The target is the archaeal DNA-directed RNA polymerase subunit Rpo11.

Target sequence: MKIQVLNHDKNVLEFKMIGERHTLPQLLKTELLANSEVEFVSYKLEHPLDNDSSFILKTKKTDPKKVLIETCKDIIKDLDNFEAAVKSLK

Starting minibinder sequence: MSEEEEEDLKEVVEALKKIADKAAKIAKELIKAADGDDELAKLIESLVEDYDEVGDEAEEEGEDNEEFAQAFSRQFLRMLATGIEILEKKN

Every structure and binding outcome described here is predicted by computation, not measured.

Trial 1 makes three mutations in the binder: p.Lys17Ile, p.Glu59Gln and p.Glu88Lys. Lys17, in helix 1, grazes target Met1; Glu59, in helix 2, forms a salt bridge with target Arg21; and Glu88, in helix 3, brushes target Ala85 and Leu89. With these mutations, predicted affinity rises over that of the starting design.

Ile17 now packs against target Met1 and Lys88 against target Leu89. Gln59 lies against target Lys44 and Leu45, hydrogen bonding to the latter's backbone, while binder Asp52 takes over the salt bridge. The added packing may explain the gain, though no single mutation can be credited. All three are kept, forming the baseline for the next comparison.

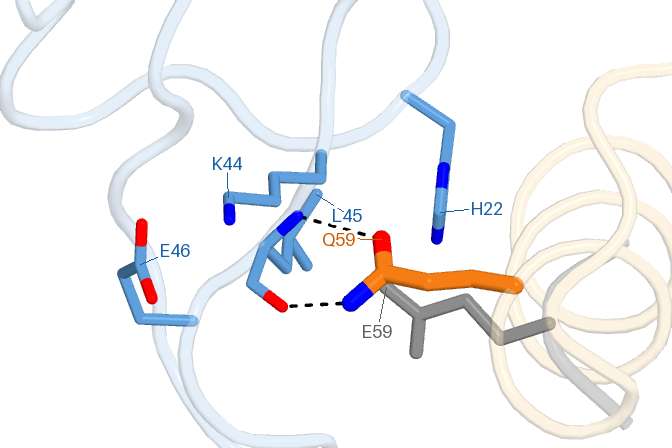
The p.Glu59Gln site near target His22, Lys44 and Leu45, with the old binder laid onto the new pose, the old side chain gray, the new one orange and target residues blue. These views use one predicted model apiece and draw its polar contacts as dashes; a bond that most other predictions lack is treated as absent in the text.

Trial 2 combines p.Leu16Met in helix 1 with p.Leu77Tyr in helix 3. Leu16 touches target Ile3, Phe15, Leu28 and Cys72, and Leu77 touches target Leu27 and Phe82. The pair, compared with the baseline, is predicted to enhance affinity.

Met16 retains target Ile3 and Phe15, while Tyr77 keeps both of leucine's partners and reaches target Asp78. A ring with a polar tip plausibly suits this hydrophobic patch with its charged edge, even though binder Ser73 and Ile84 lose contacts. Both mutations join the baseline.

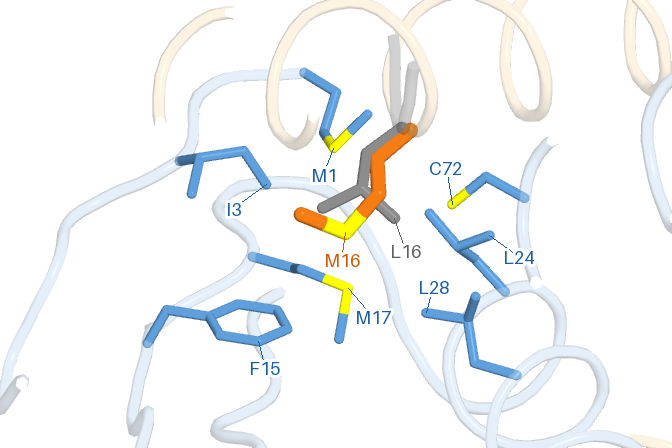
The p.Leu16Met site among target Ile3, Phe15, Leu28 and Cys72.

Trial 3 changes helix 1 with p.Ile19Thr and p.Lys25Arg. Ile19 sits among target Leu24, Cys72, Ile75, Ile76 and Leu79. Lys25 pairs with target Glu83 but lies near the like charge of target Lys87. The variant's predicted affinity climbs far above the baseline.

Thr19 still meets target Leu24, Ile75 and Ile76, and Arg25 keeps the salt bridge without the close like charge. Binder Met16 gains target Cys72, and binder Tyr51 hydrogen bonds to the backbone of target His22. Less repulsion, or a smaller residue letting the helices settle, could be responsible. Both mutations are carried forward.

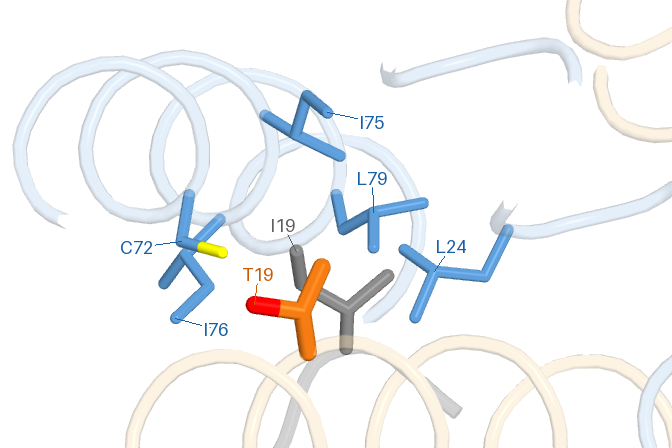
The p.Ile19Thr site among target Leu24, Ile75, Ile76 and Leu79.

Trial 4 tests p.Lys22Ile in helix 1 and p.Tyr51Phe in helix 2. Lys22 lies along target Ile76 and Leu79 and forms salt bridges with target Asp80 and Glu83. Tyr51 rests on target His22 and bonds to its backbone. If the binder is edited this way, it is expected to bind much less strongly.

No reliable pose emerges, so there are no new contacts to inspect. Isoleucine lacks lysine's charge and phenylalanine lacks tyrosine's hydroxyl, making lost polar interactions a likely cause. The baseline stands.

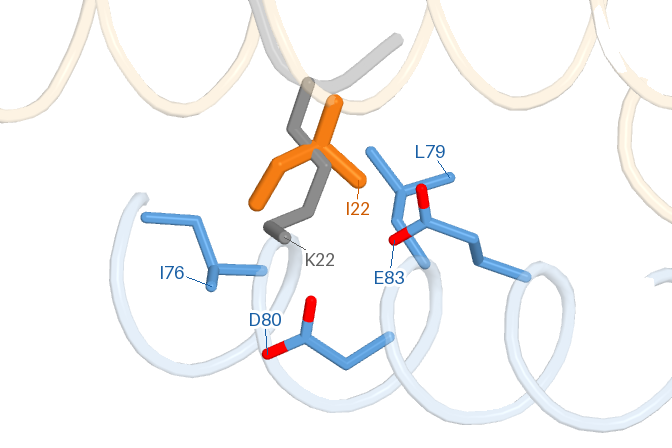
The p.Lys22Ile site beside target Ile76, Leu79, Asp80 and Glu83.

Trial 5 introduces p.Met16Gln and p.Ile84Thr. Met16 contacts target Ile3, Phe15 and Cys72, while Ile84, in helix 3, contacts target Phe82, Ala85 and Val86. For these mutations, the computed verdict is greatly weakened binding relative to the baseline.

The variant cannot be placed on the target with confidence. Both mutations put polar groups against nonpolar surfaces, where shedding water probably costs more than it returns. Neither is kept.

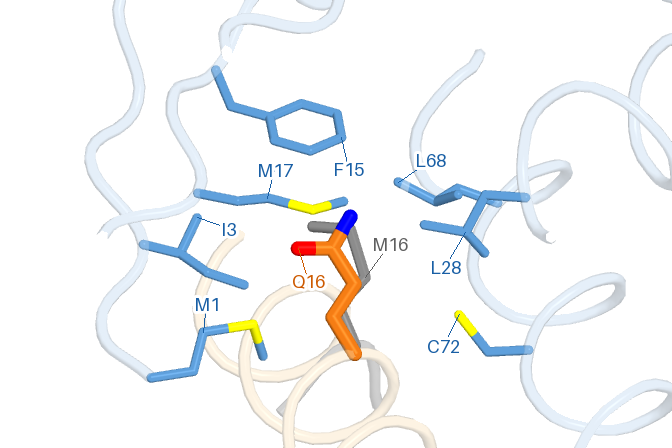
The p.Met16Gln site among target Ile3, Phe15 and Cys72.

Trial 6 applies p.Val13Ile and p.Thr19Asn to helix 1. Val13 touches target Ile3, and Thr19 touches target Leu24, Ile75 and Ile76. With these mutations, predicted affinity falls steeply, and the baseline is retained.

The bound arrangement is uncertain. Asparagine lacks the methyl-bearing branch that both threonine and isoleucine offer this hydrophobic site, although crowding by Ile13 could also contribute.

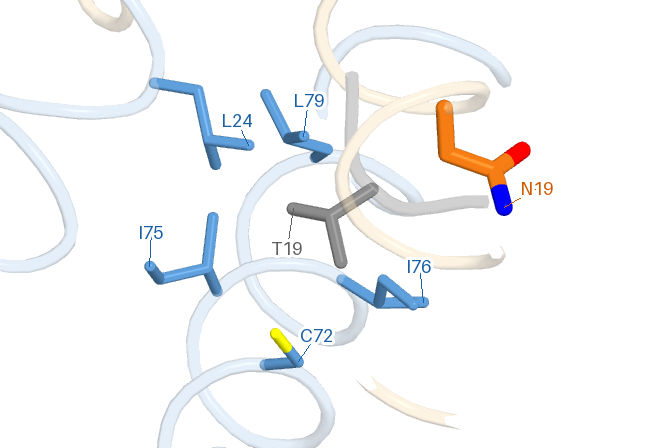
The p.Thr19Asn site near target Leu24, Ile75 and Ile76, with the variant laid onto the earlier design's pose.

Trial 7 pairs p.Glu11Ile in helix 1 with p.Asp52Gln in helix 2. Glu11 leans on target Ile69, and Asp52 forms the salt bridge with target Arg21. The pair, compared with the baseline, is predicted to reduce affinity sharply and is dropped.

No dependable complex is obtained. Neutral glutamine cannot replace the charge pairing, which is a plausible cause, but its effect cannot be separated from that of Ile11.

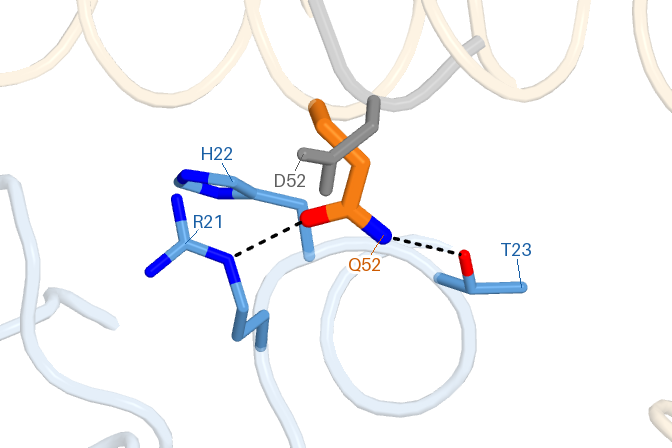
The p.Asp52Gln site beside target Arg21, His22 and Thr23.

Trial 8 brings together p.Val12Ala, p.Met16Leu and p.Asn91Gln. In helix 1, Val12 meets target Lys65, Leu68 and Ile69, and Met16 meets target Ile3, Phe15 and Cys72. The terminal Asn91 skims target Leu89. The variant's modelled affinity sinks below the baseline.

Ala12 loses target Leu68, whereas Leu16 adds target Leu28 and Leu68, and Gln91 bonds to the backbone of target Leu89. Added contacts need not mean a better design: trimming valine or giving up methionine's flexibility may outweigh them. The baseline stays.

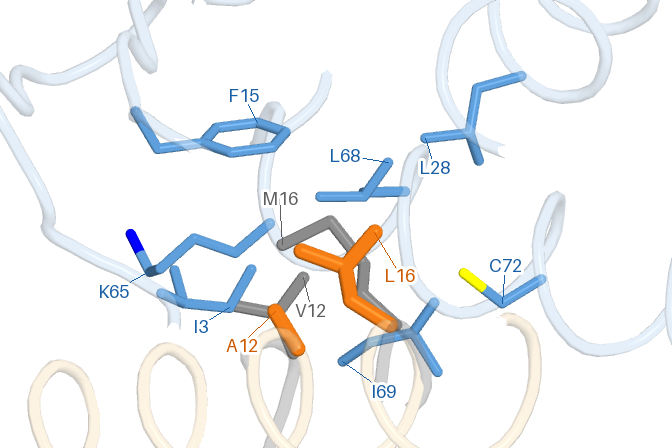
The p.Met16Leu and p.Val12Ala sites among target Ile3, Phe15, Leu68 and Ile69.

Trial 9 makes p.Gln59Met and p.Tyr77Leu. Gln59 touches target Lys44 and bonds to the backbone of target Leu45, while Tyr77 covers target Leu27, Asp78 and Phe82. If the binder carries both mutations, it is predicted to bind far less strongly.

The prediction settles on no trustworthy pose. Methionine lacks glutamine's hydrogen-bonding amide, and leucine gives up tyrosine's reach, so either loss could matter. Neither mutation is adopted.

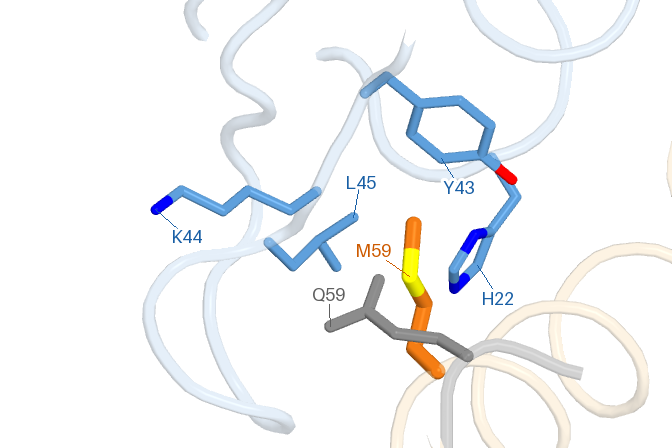
The p.Gln59Met site beside target Tyr43, Lys44 and Leu45.

Trial 10 tests p.Leu9Met in helix 1 and p.Ala69Asn in helix 3. Leu9 contacts target His8 and Lys65, and the backbone of Ala69 hydrogen bonds to target Thr30. Here the computed verdict is improved binding relative to the baseline.

Met9 keeps those partners and adds target Val5 and Leu13. Asn69 retains the backbone bond, gains hydrogen bonds to target Gln26 and lies against target Lys29 and Leu33. Each longer side chain seems to reach additional surface that matches its chemistry. Both enter the baseline.

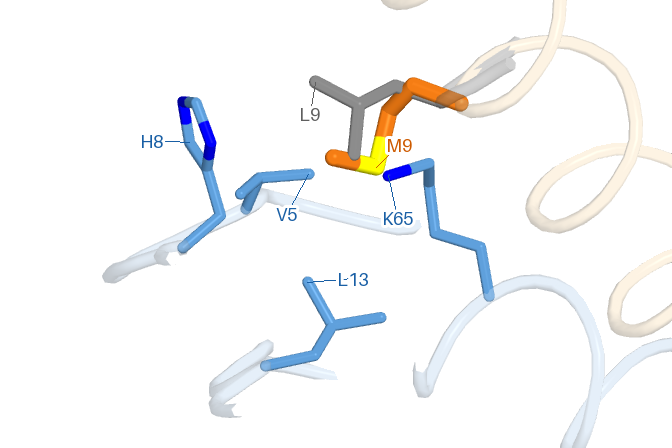
The p.Leu9Met site among target Val5, His8, Leu13 and Lys65.

Trial 11 combines p.Glu60Ala, p.Ser73Gly and p.Phe76Gln. Glu60, in helix 2, has no lasting target contact. In helix 3, Ser73 hydrogen bonds to target Thr30 and the backbone of target Gln26, and Phe76 rests on target Thr23 and Leu27. With these mutations, predicted affinity drops far below the baseline.

Ala60 remains out of contact, Gly73 loses serine's bonds, and Gln76 bonds to the backbone of target Thr23 but leaves target Leu27. Helix 3 probably loses its grip, and glycine may also destabilize it. All three are discarded.

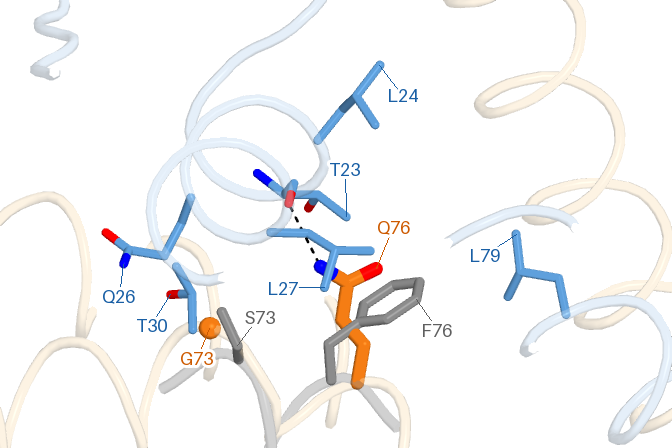
The p.Ser73Gly and p.Phe76Gln sites facing target Thr23, Gln26, Leu27 and Thr30.

Trial 12 introduces p.Glu29Arg in helix 1 and p.Asp64Glu in a loop. Glu29 only brushes target Val86, and Asp64 forms a salt bridge with target Lys29. The pair, compared with the baseline, is predicted to reduce affinity greatly.

Arg29 presses against target Val86 and Lys87, bringing positive charges together, and Glu64 holds no stable contact. Repulsion and the lost bridge are likely causes. The baseline is unchanged.

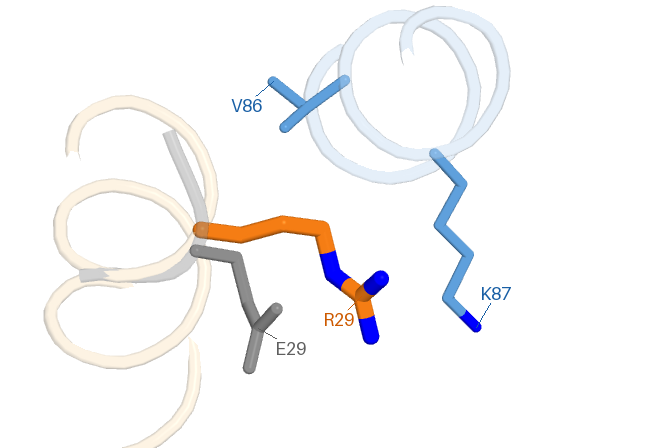
The p.Glu29Arg site beside target Val86 and Lys87.

Trial 13 pairs p.Ala20Gly in helix 1 with p.Phe76Gln. Ala20 touches target Leu24, next to where Phe76 meets target Thr23 and Leu27. The variant's expected affinity lies far below the baseline, so it is set aside.

The pose shifts: Gly20 and binder Thr19 both lose target Leu24, and Gln76 moves to target Phe82. Removing neighbouring hydrophobic supports may let the binder slide.

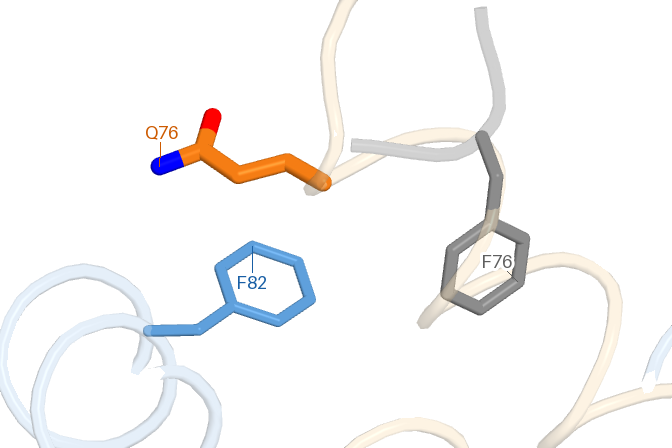
The p.Phe76Gln site near target Phe82, with the old binder laid onto the new pose.

Trial 14 makes p.Gly55Ala in helix 2 and p.Asn91Gln. Gly55 lightly touches target His22, as Asn91 does target Leu89. If the binder takes these mutations, it is expected to bind less strongly.

Ala55 now contacts target His22, and binder Tyr51 trades its bond to that residue for one to target Thr23. Gln91 stays marginal, while binder Ile26 and Leu30 lose some packing. The added methyl group may disturb a close fit, though it is not tested alone. The baseline holds.

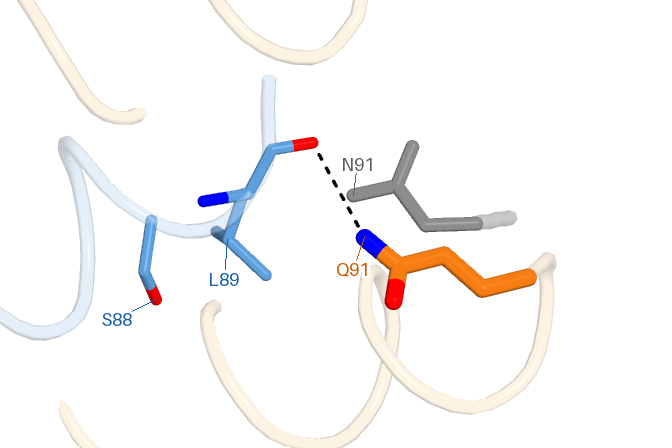
The p.Asn91Gln site near target Ser88 and Leu89, with the old binder laid onto the new pose.

Trial 15 tests p.Glu45Ile in helix 2 with p.Asp64Glu. Glu45 has no persistent target partner, and Asp64 pairs with target Lys29. The computed verdict is weakened binding relative to the baseline, and neither mutation is kept.

Ile45 gains no partner, and this time Glu64 keeps the salt bridge. The contacts do not explain the result.

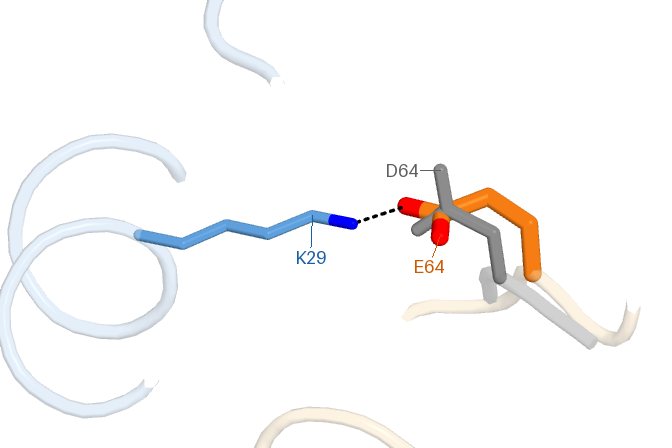
The p.Asp64Glu site beside target Lys29.

Trial 16 combines p.Glu11Lys, p.Phe76Gln and p.Leu80Ile. Glu11 contacts target Ile69, Phe76 contacts target Thr23 and Leu27, and Leu80, in helix 3, contacts target Phe82. With these mutations, modelled affinity falls sharply, leaving the baseline in place.

Lys11 nearly lets go of its partner, while Ile80 keeps its own. Gln76 bonds to the backbone of target Thr23 without replacing the ring's packing. Every variant with Gln76 fares much worse, which suggests that phenylalanine matters here, although none isolates it.

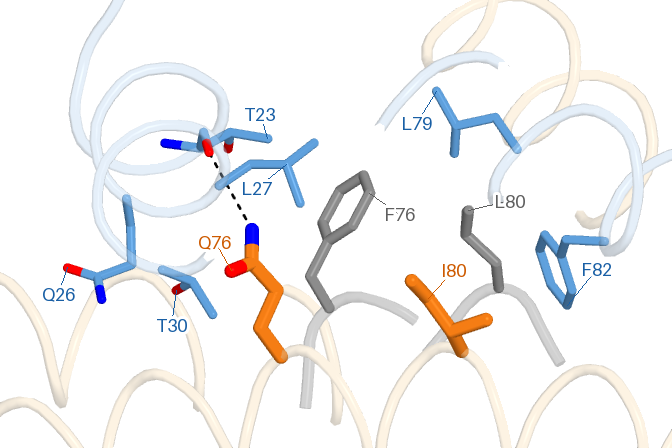
The p.Phe76Gln and p.Leu80Ile sites facing target Thr23, Leu27 and Phe82.

Trial 17 applies p.Ala15Pro and p.Lys22Arg to helix 1. Ala15 touches target Cys72, while Lys22 lies on target Ile76 and Leu79 and bridges to target Asp80 and Glu83. The pair, compared with the baseline, is predicted to reduce affinity by a wide margin.

Pro15 adds target Ile69, and Arg22 keeps both bridges but loses target Ile76. Binder Met9 and Glu11 also lose contacts. Proline cannot donate a backbone hydrogen bond, so a distorted helix is a reasonable suspicion. Neither mutation is retained.

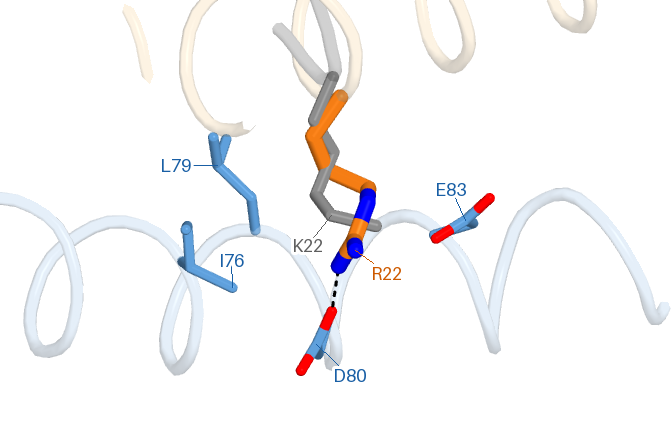
The p.Lys22Arg site beside target Ile76, Leu79, Asp80 and Glu83.

The best design overall comes from trial 10 and is predicted to bind far more strongly than the starting design, with a confidently modelled interface. It carries p.Leu9Met, p.Leu16Met, p.Lys17Ile, p.Ile19Thr, p.Lys25Arg, p.Glu59Gln, p.Ala69Asn, p.Leu77Tyr and p.Glu88Lys.

Final sequence: MSEEEEEDMKEVVEAMIKTADKAARIAKELIKAADGDDELAKLIESLVEDYDEVGDEAQEEGEDNEEFNQAFSRQFYRMLATGIEILKKKN

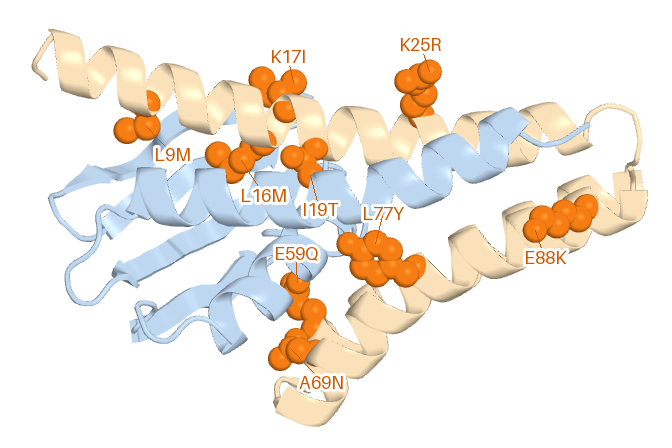
The whole final complex, with the target pale blue, the binder pale orange and side chains that differ from the start as orange spheres.

Because the mutations come in groups, preferences at single positions are inferences. The predictions favor a largely hydrophobic face built from binder helices 1 and 3. In helix 1, flexible Met9 and Met16 and branched Val12, Val13 and Ile17 cover the target's N-terminal strands and the adjoining helix, while compact Thr19 and Ala20 fit against target Leu24. In helix 3, aromatic Phe76 and Tyr77 cover target Leu27, and aliphatic Leu80 and Ile84 meet target Phe82.

Around that face, the predictions favor matched polar partners: positive Lys22 for target Asp80 and Glu83, and short, acidic Asp52 and Asp64 for target Arg21 and Lys29, respectively. Binder Tyr51, Gln59, Asn69 and Ser73 supply hydroxyls and amides for hydrogen bonds to target His22, Gln26, Thr30 and Leu45. The predictions argue against amides at binder positions 16, 19 and 76, glycine or proline in place of helical contact residues, positive charge close to target Lys87, and removing the groups that form these salt bridges and hydrogen bonds.